# Interface mutations in a minibinder against an archaeal alkyl sulfatase domain protein

The starting design was a 91-residue minibinder that lay with two helices against an alkyl sulfatase C-terminal domain-containing protein from a Euryarchaeota archaeon. All structures and binding effects described here were computed, not measured.

Target sequence: MEIGEELRRTIEKFVGEVNNNERVQKLIRKWSSVVNIWGRDIDEGYILEVQNGKVISVRKAASKDDATVKVIGDTATLIRMFNGKEKIAHLYLDGVIETYGSERDQIVLDAIARLLWS

Starting binder sequence: MEKFRSFSESGRRFGEREKRFFKYMGQAAEVMEDLKYDIIELLKNIKDDKNNPDDPTDSIEDILELLELLIIILEQMIEILEEYYSYRRRQ

Folding the sequences together gives this model.
Amino acid sequence: MEIGEELRRTIEKFVGEVNNNERVQKLIRKWSSVVNIWGRDIDEGYILEVQNGKVISVRKAASKDDATVKVIGDTATLIRMFNGKEKIAHLYLDGVIETYGSERDQIVLDAIARLLWS
Amino acid sequence: MEKFRSFSESGRRFGEREKRFFKYMGQAAEVMEDLKYDIIELLKNIKDDKNNPDDPTDSIEDILELLELLIIILEQMIEILEEYYSYRRRQ
Repeated sequence: MEIGEELRRTIEKFVGEVNNNERVQKLIRKWSSVVNIWGRDIDEGYILEVQNGKVISVRKAASKDDATVKVIGDTATLIRMFNGKEKIAHLYLDGVIETYGSERDQIVLDAIARLLWS
Repeated sequence: MEKFRSFSESGRRFGEREKRFFKYMGQAAEVMEDLKYDIIELLKNIKDDKNNPDDPTDSIEDILELLELLIIILEQMIEILEEYYSYRRRQ
């Protein structure tokens, strides 16, 4: 399987977990954003459209700049991160991933990850 | 003393990780302040209740959910502070 396809499947699985976890949904119900999750080593990424806590769309990004809010990293890192194998905040602090736009969205993503995998 | 911090300012190299640390902590604190404000507003609604007793359960559940999120964010901040402390001791 190509790593870009693995990233897409990982993100769609994450989205399903977010949308189907009742506790996550209640806690993030006020969160709306458009986030580009971008694999910089393959120049591919996926846009998450979130409305009131629900991810309503996942689409392939047209470019790194297809959304103002971005989470950028090597694709293998992003796959591990969205499978719960790496902590978003640690990757950010070490500069392994970069986040742009609303860094409050990073805080919300960290909280989601903690609810799902801790 | 222009001993040539030109190759890299030591503040600049440590500054990037320190900058990310303080930015993360600041953003976490701002999210928590928003949650605190929301909790205060919900408590005021319960206290001032002209729509009263029919609905206090929903407001209490909302407050509990916001407190849960606050706890989660505090746990994130503690982890990041511990990582930062460990990093500083190695420098």

Binder helix 1 ran from the target's L93 and D94, past I107 and D110, to R104. Helix 2 set isoleucines against the target's A89, I107, A111 and L115, and acidic side chains against its R23, R29, K87 and R114. A script chose the mutations, and each mutant was built on and compared with the incumbent, the best design up to that point.

## 1. V31P

The predicted effect of V31P on binding was strongly negative, and the starting design remained the incumbent. The binder's V31, in helix 1, had rested against the target's R104 and I107; with proline there, the complex could not be modelled reliably. Proline lacks the backbone amide hydrogen that a helix needs, so it probably distorted this part of the binding surface.

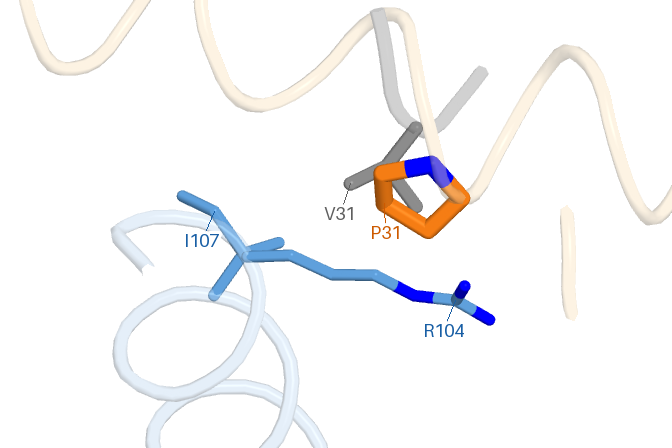
V31P beside the target's R104 and I107, with the old side chain in gray, the new one in orange and target residues in blue. In every panel, a dashed line is a polar contact in that particular model; only those that persist from model to model count as bonds in the text.

## 2. E83H

E83H represented an upgrade to predicted binding and became the incumbent. In helix 2, glutamate had only grazed the target's H90 and L93. Histidine lay against both and against D94, to which it formed a hydrogen bond, while the binder's Y84 also reached L93. Replacing a negative charge near the target's aspartate with a ring able to donate a hydrogen bond plausibly explained the gain.

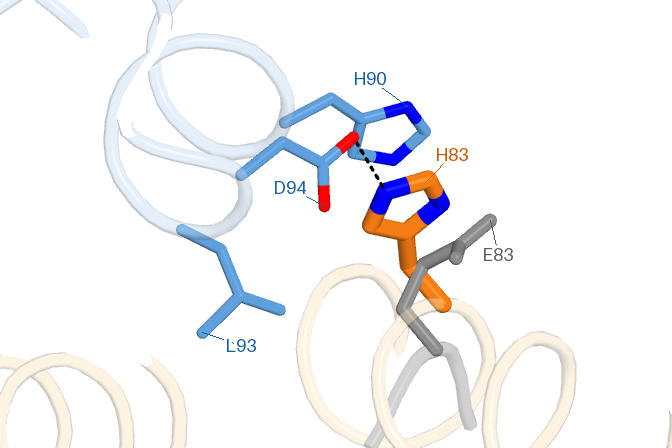
E83H with the target's H90, L93 and D94.

## 3. Q76N

Q76N pushed predicted binding upward and was carried forward with E83H. The glutamine, in helix 2, had leaned on the target's D110. Asparagine kept that contact, hydrogen-bonded to the D110 backbone, and both touched and hydrogen-bonded to the target's R114. A side chain one methylene shorter appeared to place the amide better between these partners.

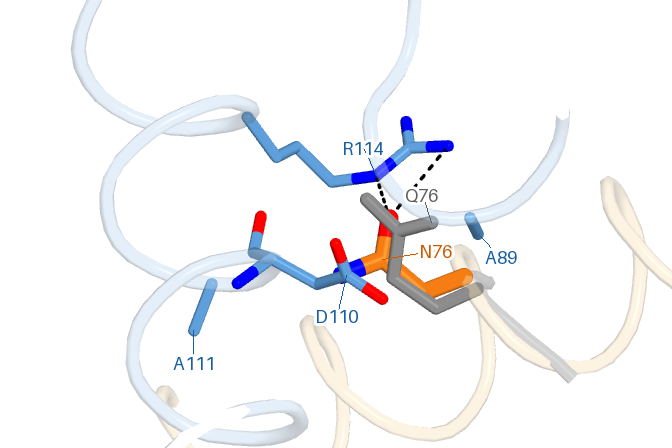
Q76N among the target's A89, D110, A111 and R114.

## 4. Y24M

The computed effect of Y24M on binding was negative, so the tyrosine was kept. From helix 1 it had spanned the target's A89, Y92, Q106, I107 and D110, with a hydrogen bond to D110. Methionine, which has neither ring nor hydroxyl, touched only A89, Y92 and L93. The binder's D34 also lost its salt bridge to the target's R104, and contacts gained elsewhere apparently did not compensate.

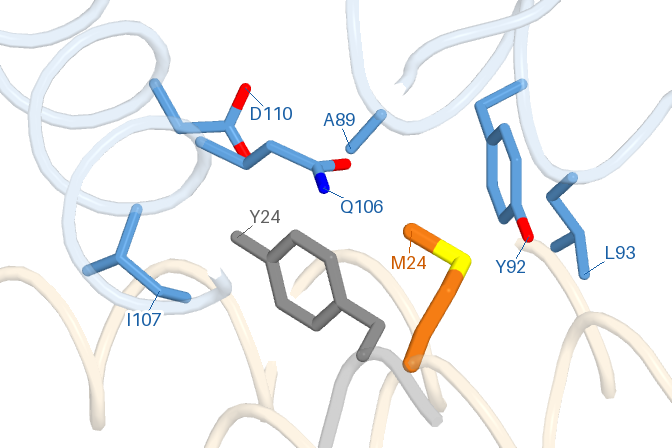
Y24M with the target's A89, Y92, L93, Q106, I107 and D110.

## 5. Q27N+E79D

Q27N+E79D amounted to an upgrade in modelled binding, and both mutations joined the incumbent. In helix 1, N27 touched the target's E103 and I107, as glutamine had. In helix 2, D79 retained the salt bridge to the target's K87 but exchanged the one to R114 for a hydrogen bond to H90. The shorter side chains may have fitted more closely, but neither was tested alone, so neither could be credited.

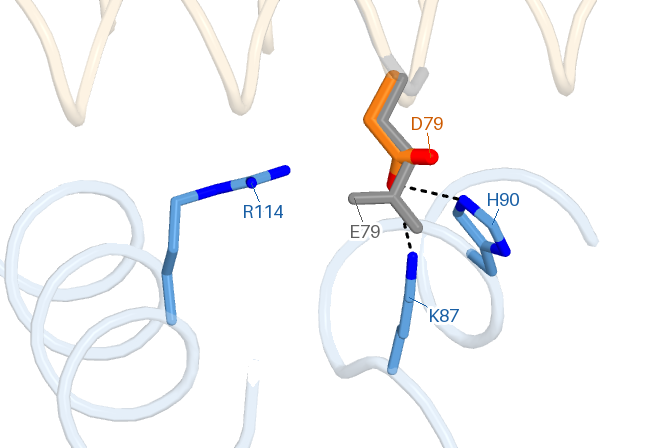
E79D with the target's K87, H90 and R114.

## 6. E61Q

E61Q moved predicted binding in neither direction and was not adopted. Neither glutamate nor glutamine at this helix 2 position made a lasting contact with the target, which probably explained why the charge was dispensable.

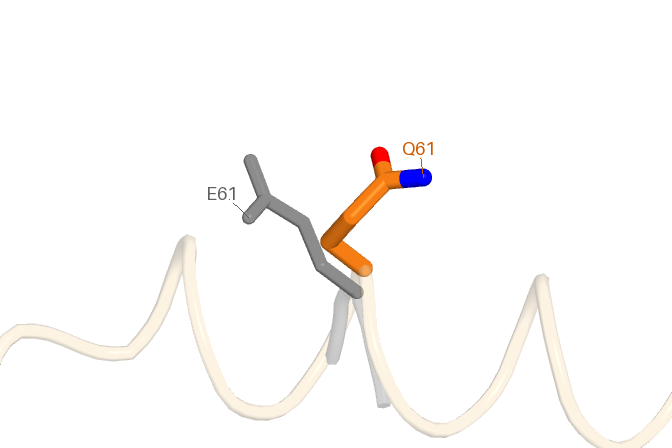
E61Q, with no target residue near enough to be drawn.

## 7. A28H

The effect of A28H on modelled binding was negative, and the incumbent stood. Both alanine and histidine touched the target's I107 from helix 1. However, the binder's Y24, one turn away, lost its packing against the target's Q106, I107 and D110 and met Y92 instead. The larger side chain seemed to crowd the tyrosine out of position.

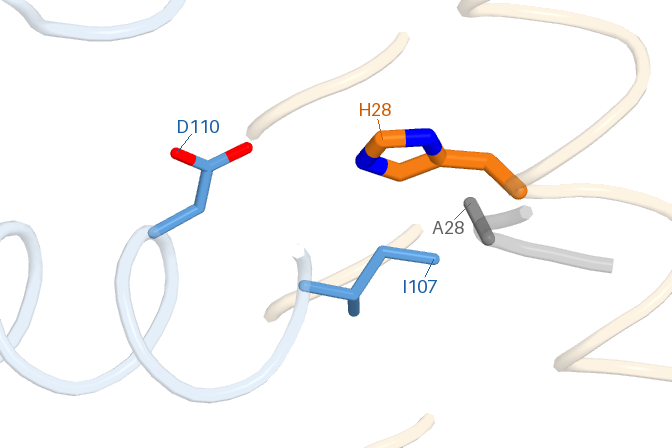
A28H beside the target's I107 and D110.

## 8. I80A

I80A was a neutral mutation for predicted binding and was not retained. The helix 2 isoleucine had covered the target's A89 and L93, whereas alanine scarcely reached L93. The binder's R17 and Y84 also lost touch with L93, while its D79 traded the hydrogen bond to the target's H90 for a salt bridge to R114. Either such gains offset the losses or the isoleucine had contributed little.

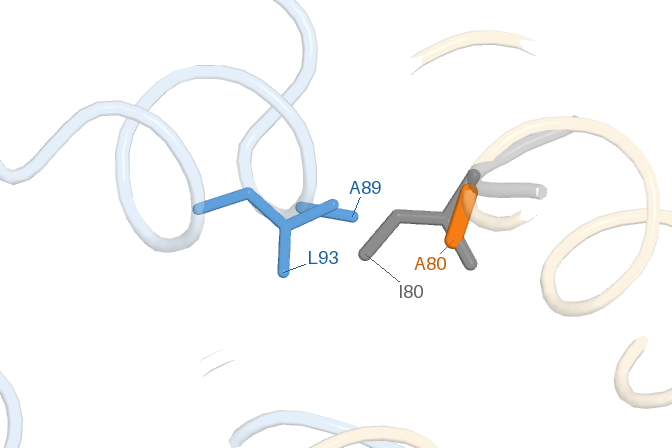
I80A with the target's A89 and L93.

## 9. Y24M

Y24M, now made in the incumbent containing Q27N+E79D, drove predicted binding downward and was again discarded. Methionine settled on the target's A89, Y92 and L93, giving up the tyrosine's contacts with Q106 and I107 and its hydrogen bond to D110. The binder's N27 and A28 also parted from I107, suggesting that the tyrosine helped seat this stretch of helix 1.

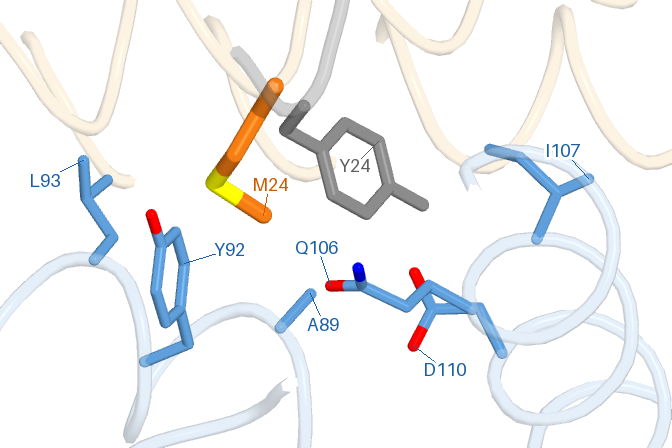
Y24M among the target's A89, Y92, L93, Q106, I107 and D110.

## 10. R17Y

The predicted effect of R17Y on binding was neutral, and arginine stayed. In helix 1, it had touched the target's L93 and formed a salt bridge with D94. Tyrosine lay against both without the charge pairing, so that salt bridge appeared replaceable by ring contact.

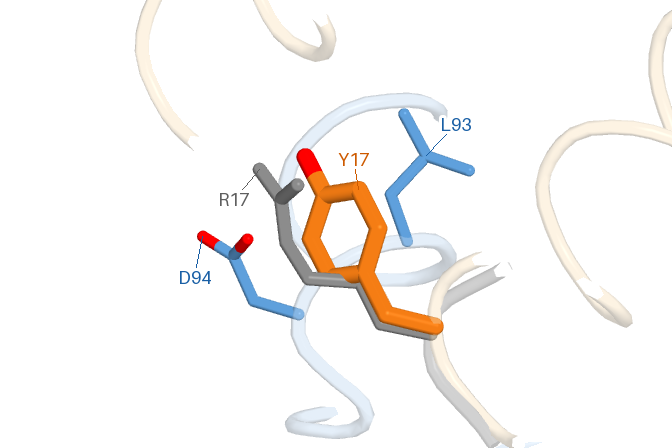
R17Y with the target's L93 and D94.

## 11. E75I

E75I counted as neutral for computed binding, leaving the incumbent in place. The helix 2 glutamate had both rested against the target's R114 and formed a salt bridge with it; isoleucine preserved only the packing. The ion pair may have been worth little, as is common where water competes for the charges.

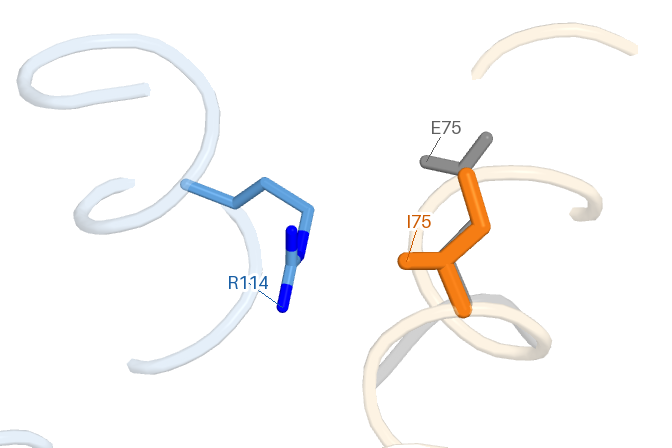
E75I beside the target's R114.

## 12. A28H+E61Q

A28H+E61Q lowered predicted binding and was set aside. Binder position 61 remained clear of the target, and H28 touched the target's I107 as alanine had. The binder's Y24 again lost its packing against the target's Q106, I107 and D110. Together with the single mutants, this pointed to A28H as the cause.

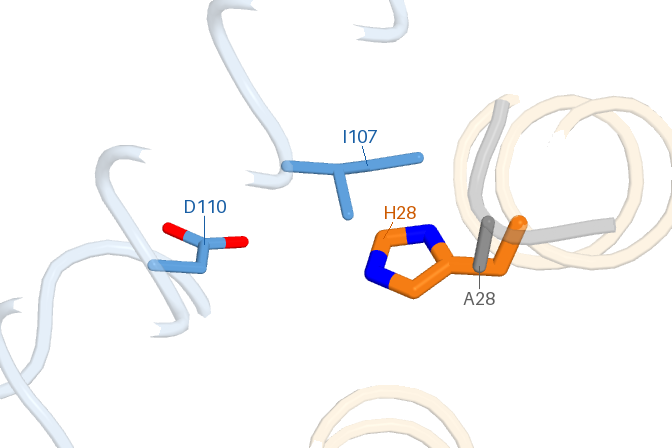
A28H with the target's I107 and D110.

## 13. A28H+I73D

The modelled effect of A28H+I73D on binding was negative, and neither mutation was kept. The binder's H28 touched the target's I107 and hydrogen-bonded to D110, but its Y24 withdrew from Q106 and I107. In helix 2, D73 only brushed I107, against which isoleucine had packed. A carboxylate is a poor partner for a hydrocarbon side chain, although A28H alone could have accounted for the decline.

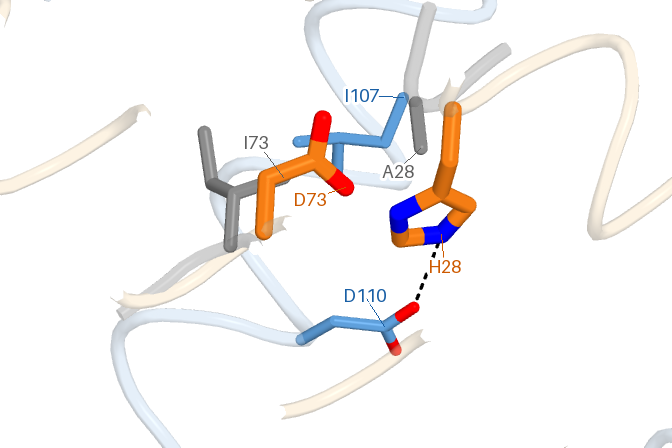
A28H+I73D beside the target's I107 and D110.

## 14. I73D+Y87K

I73D+Y87K was a large downgrade to predicted binding, and the incumbent was unchanged. Further along helix 2, the binder's K87 formed a salt bridge with the target's D94, where tyrosine had made no persistent contact. D73 still met the target's I107, but the binder's Y24 lost packing against Q106 and D110, and its N27 left I107. Placing a charge against I107 was the likelier cause, though neither mutation was isolated.

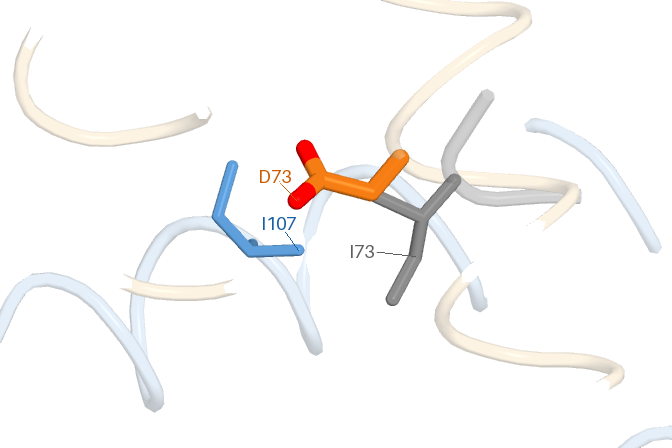
I73D beside the target's I107.

## 15. A28H+L35M

A28H+L35M shifted computed binding downward and was not carried forward. Neither leucine nor methionine at helix 1 position 35 engaged the target consistently. H28 kept the alanine's contact with the target's I107, while the binder's Y24 once more lost its packing against Q106, I107 and D110, consistent with crowding by the histidine.

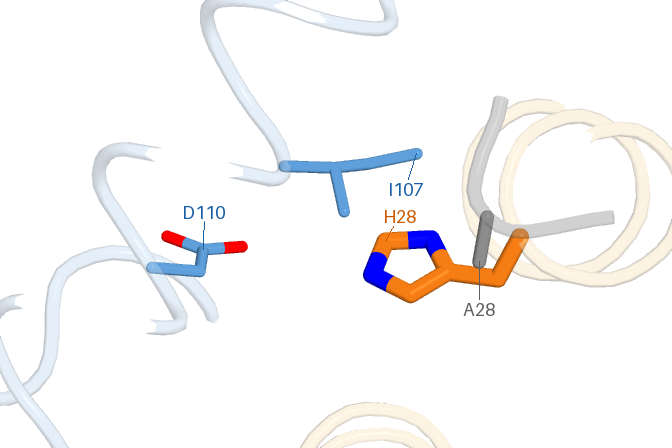
A28H next to the target's I107 and D110.

## 16. E75D

The effect of E75D on predicted binding was neutral, so glutamate was retained. The shorter aspartate still touched the target's R114 but no longer formed the salt bridge. As with E75I, that ion pair appeared unnecessary.

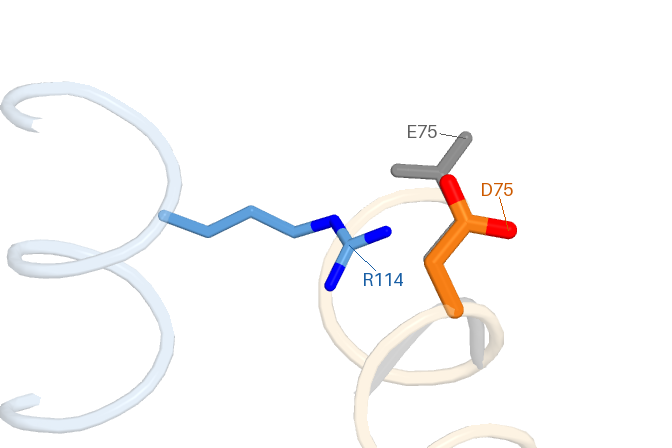
E75D beside the target's R114.

## 17. I80Y

I80Y ranked as a neutral change for modelled binding and was not adopted. Tyrosine covered the target's A89 and L93, as isoleucine had, and the binder's H83 regained contact with L93. Since alanine had also been tolerated, size seemed to matter little at position 80.

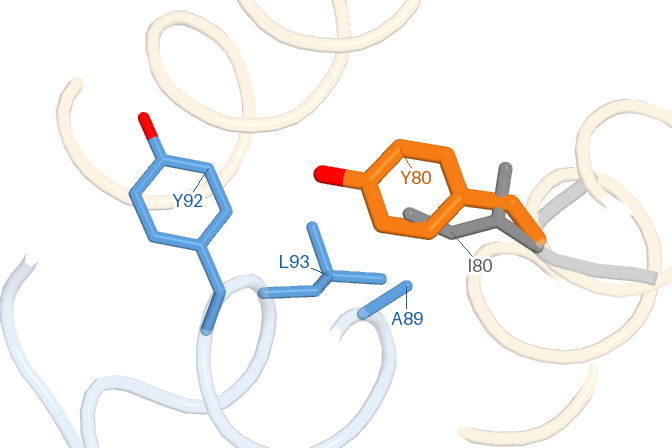
I80Y with the target's A89, Y92 and L93.

## 18. L35M+R90E

L35M+R90E left predicted binding about where it was, and the incumbent held. Neither position 35 in helix 1 nor position 90 in helix 2 had a stable target partner before or after mutation, which probably explained why even a charge reversal was tolerated.

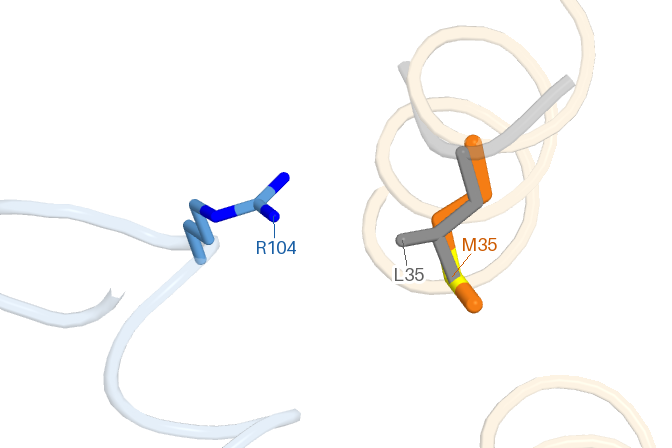
L35M with the target's R104.

## The best design and what the target required

The best design was mutant 5, carrying Q27N+Q76N+E79D+E83H. It was predicted to bind far better than the starting design, and its interface was modelled with confidence.

Final binder sequence: MEKFRSFSESGRRFGEREKRFFKYMGNAAEVMEDLKYDIIELLKNIKDDKNNPDDPTDSIEDILELLELLIIILENMIDILEHYYSYRRRQ

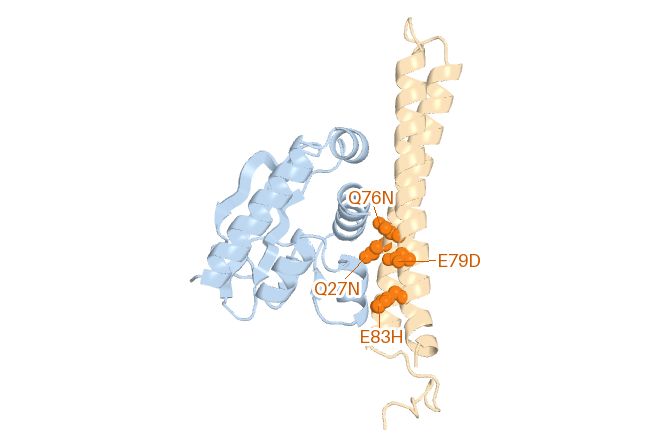
The final complex, with the target in pale blue, the binder in pale orange and the side chains that differ from the start as orange spheres.

The predictions favored a close, largely nonpolar fit around the target's I107. This meant tyrosine at binder position 24, reaching Q106 and I107 and hydrogen-bonding to D110, with a small alanine at 28, valine at 31 and probably a hydrophobic residue at 73. On helix 2, they favored well-placed hydrogen bonds: asparagine at 76 for the target's D110 backbone and R114, and histidine at 83 for D94. Asparagine at 27 and aspartate at 79 were supported only as a pair.

Binder positions 17, 35, 61, 75, 80 and 90 tolerated the substitutions tried. The contacts of the binder's R20 and I72, and the salt bridges from its D34, D38, D62 and E65, were never tested by mutating those residues. The changes to avoid, according to the predictions, were proline at 31, methionine in place of the tyrosine at 24, added bulk at 28 and, less certainly, a negative charge at 73 facing the target's I107.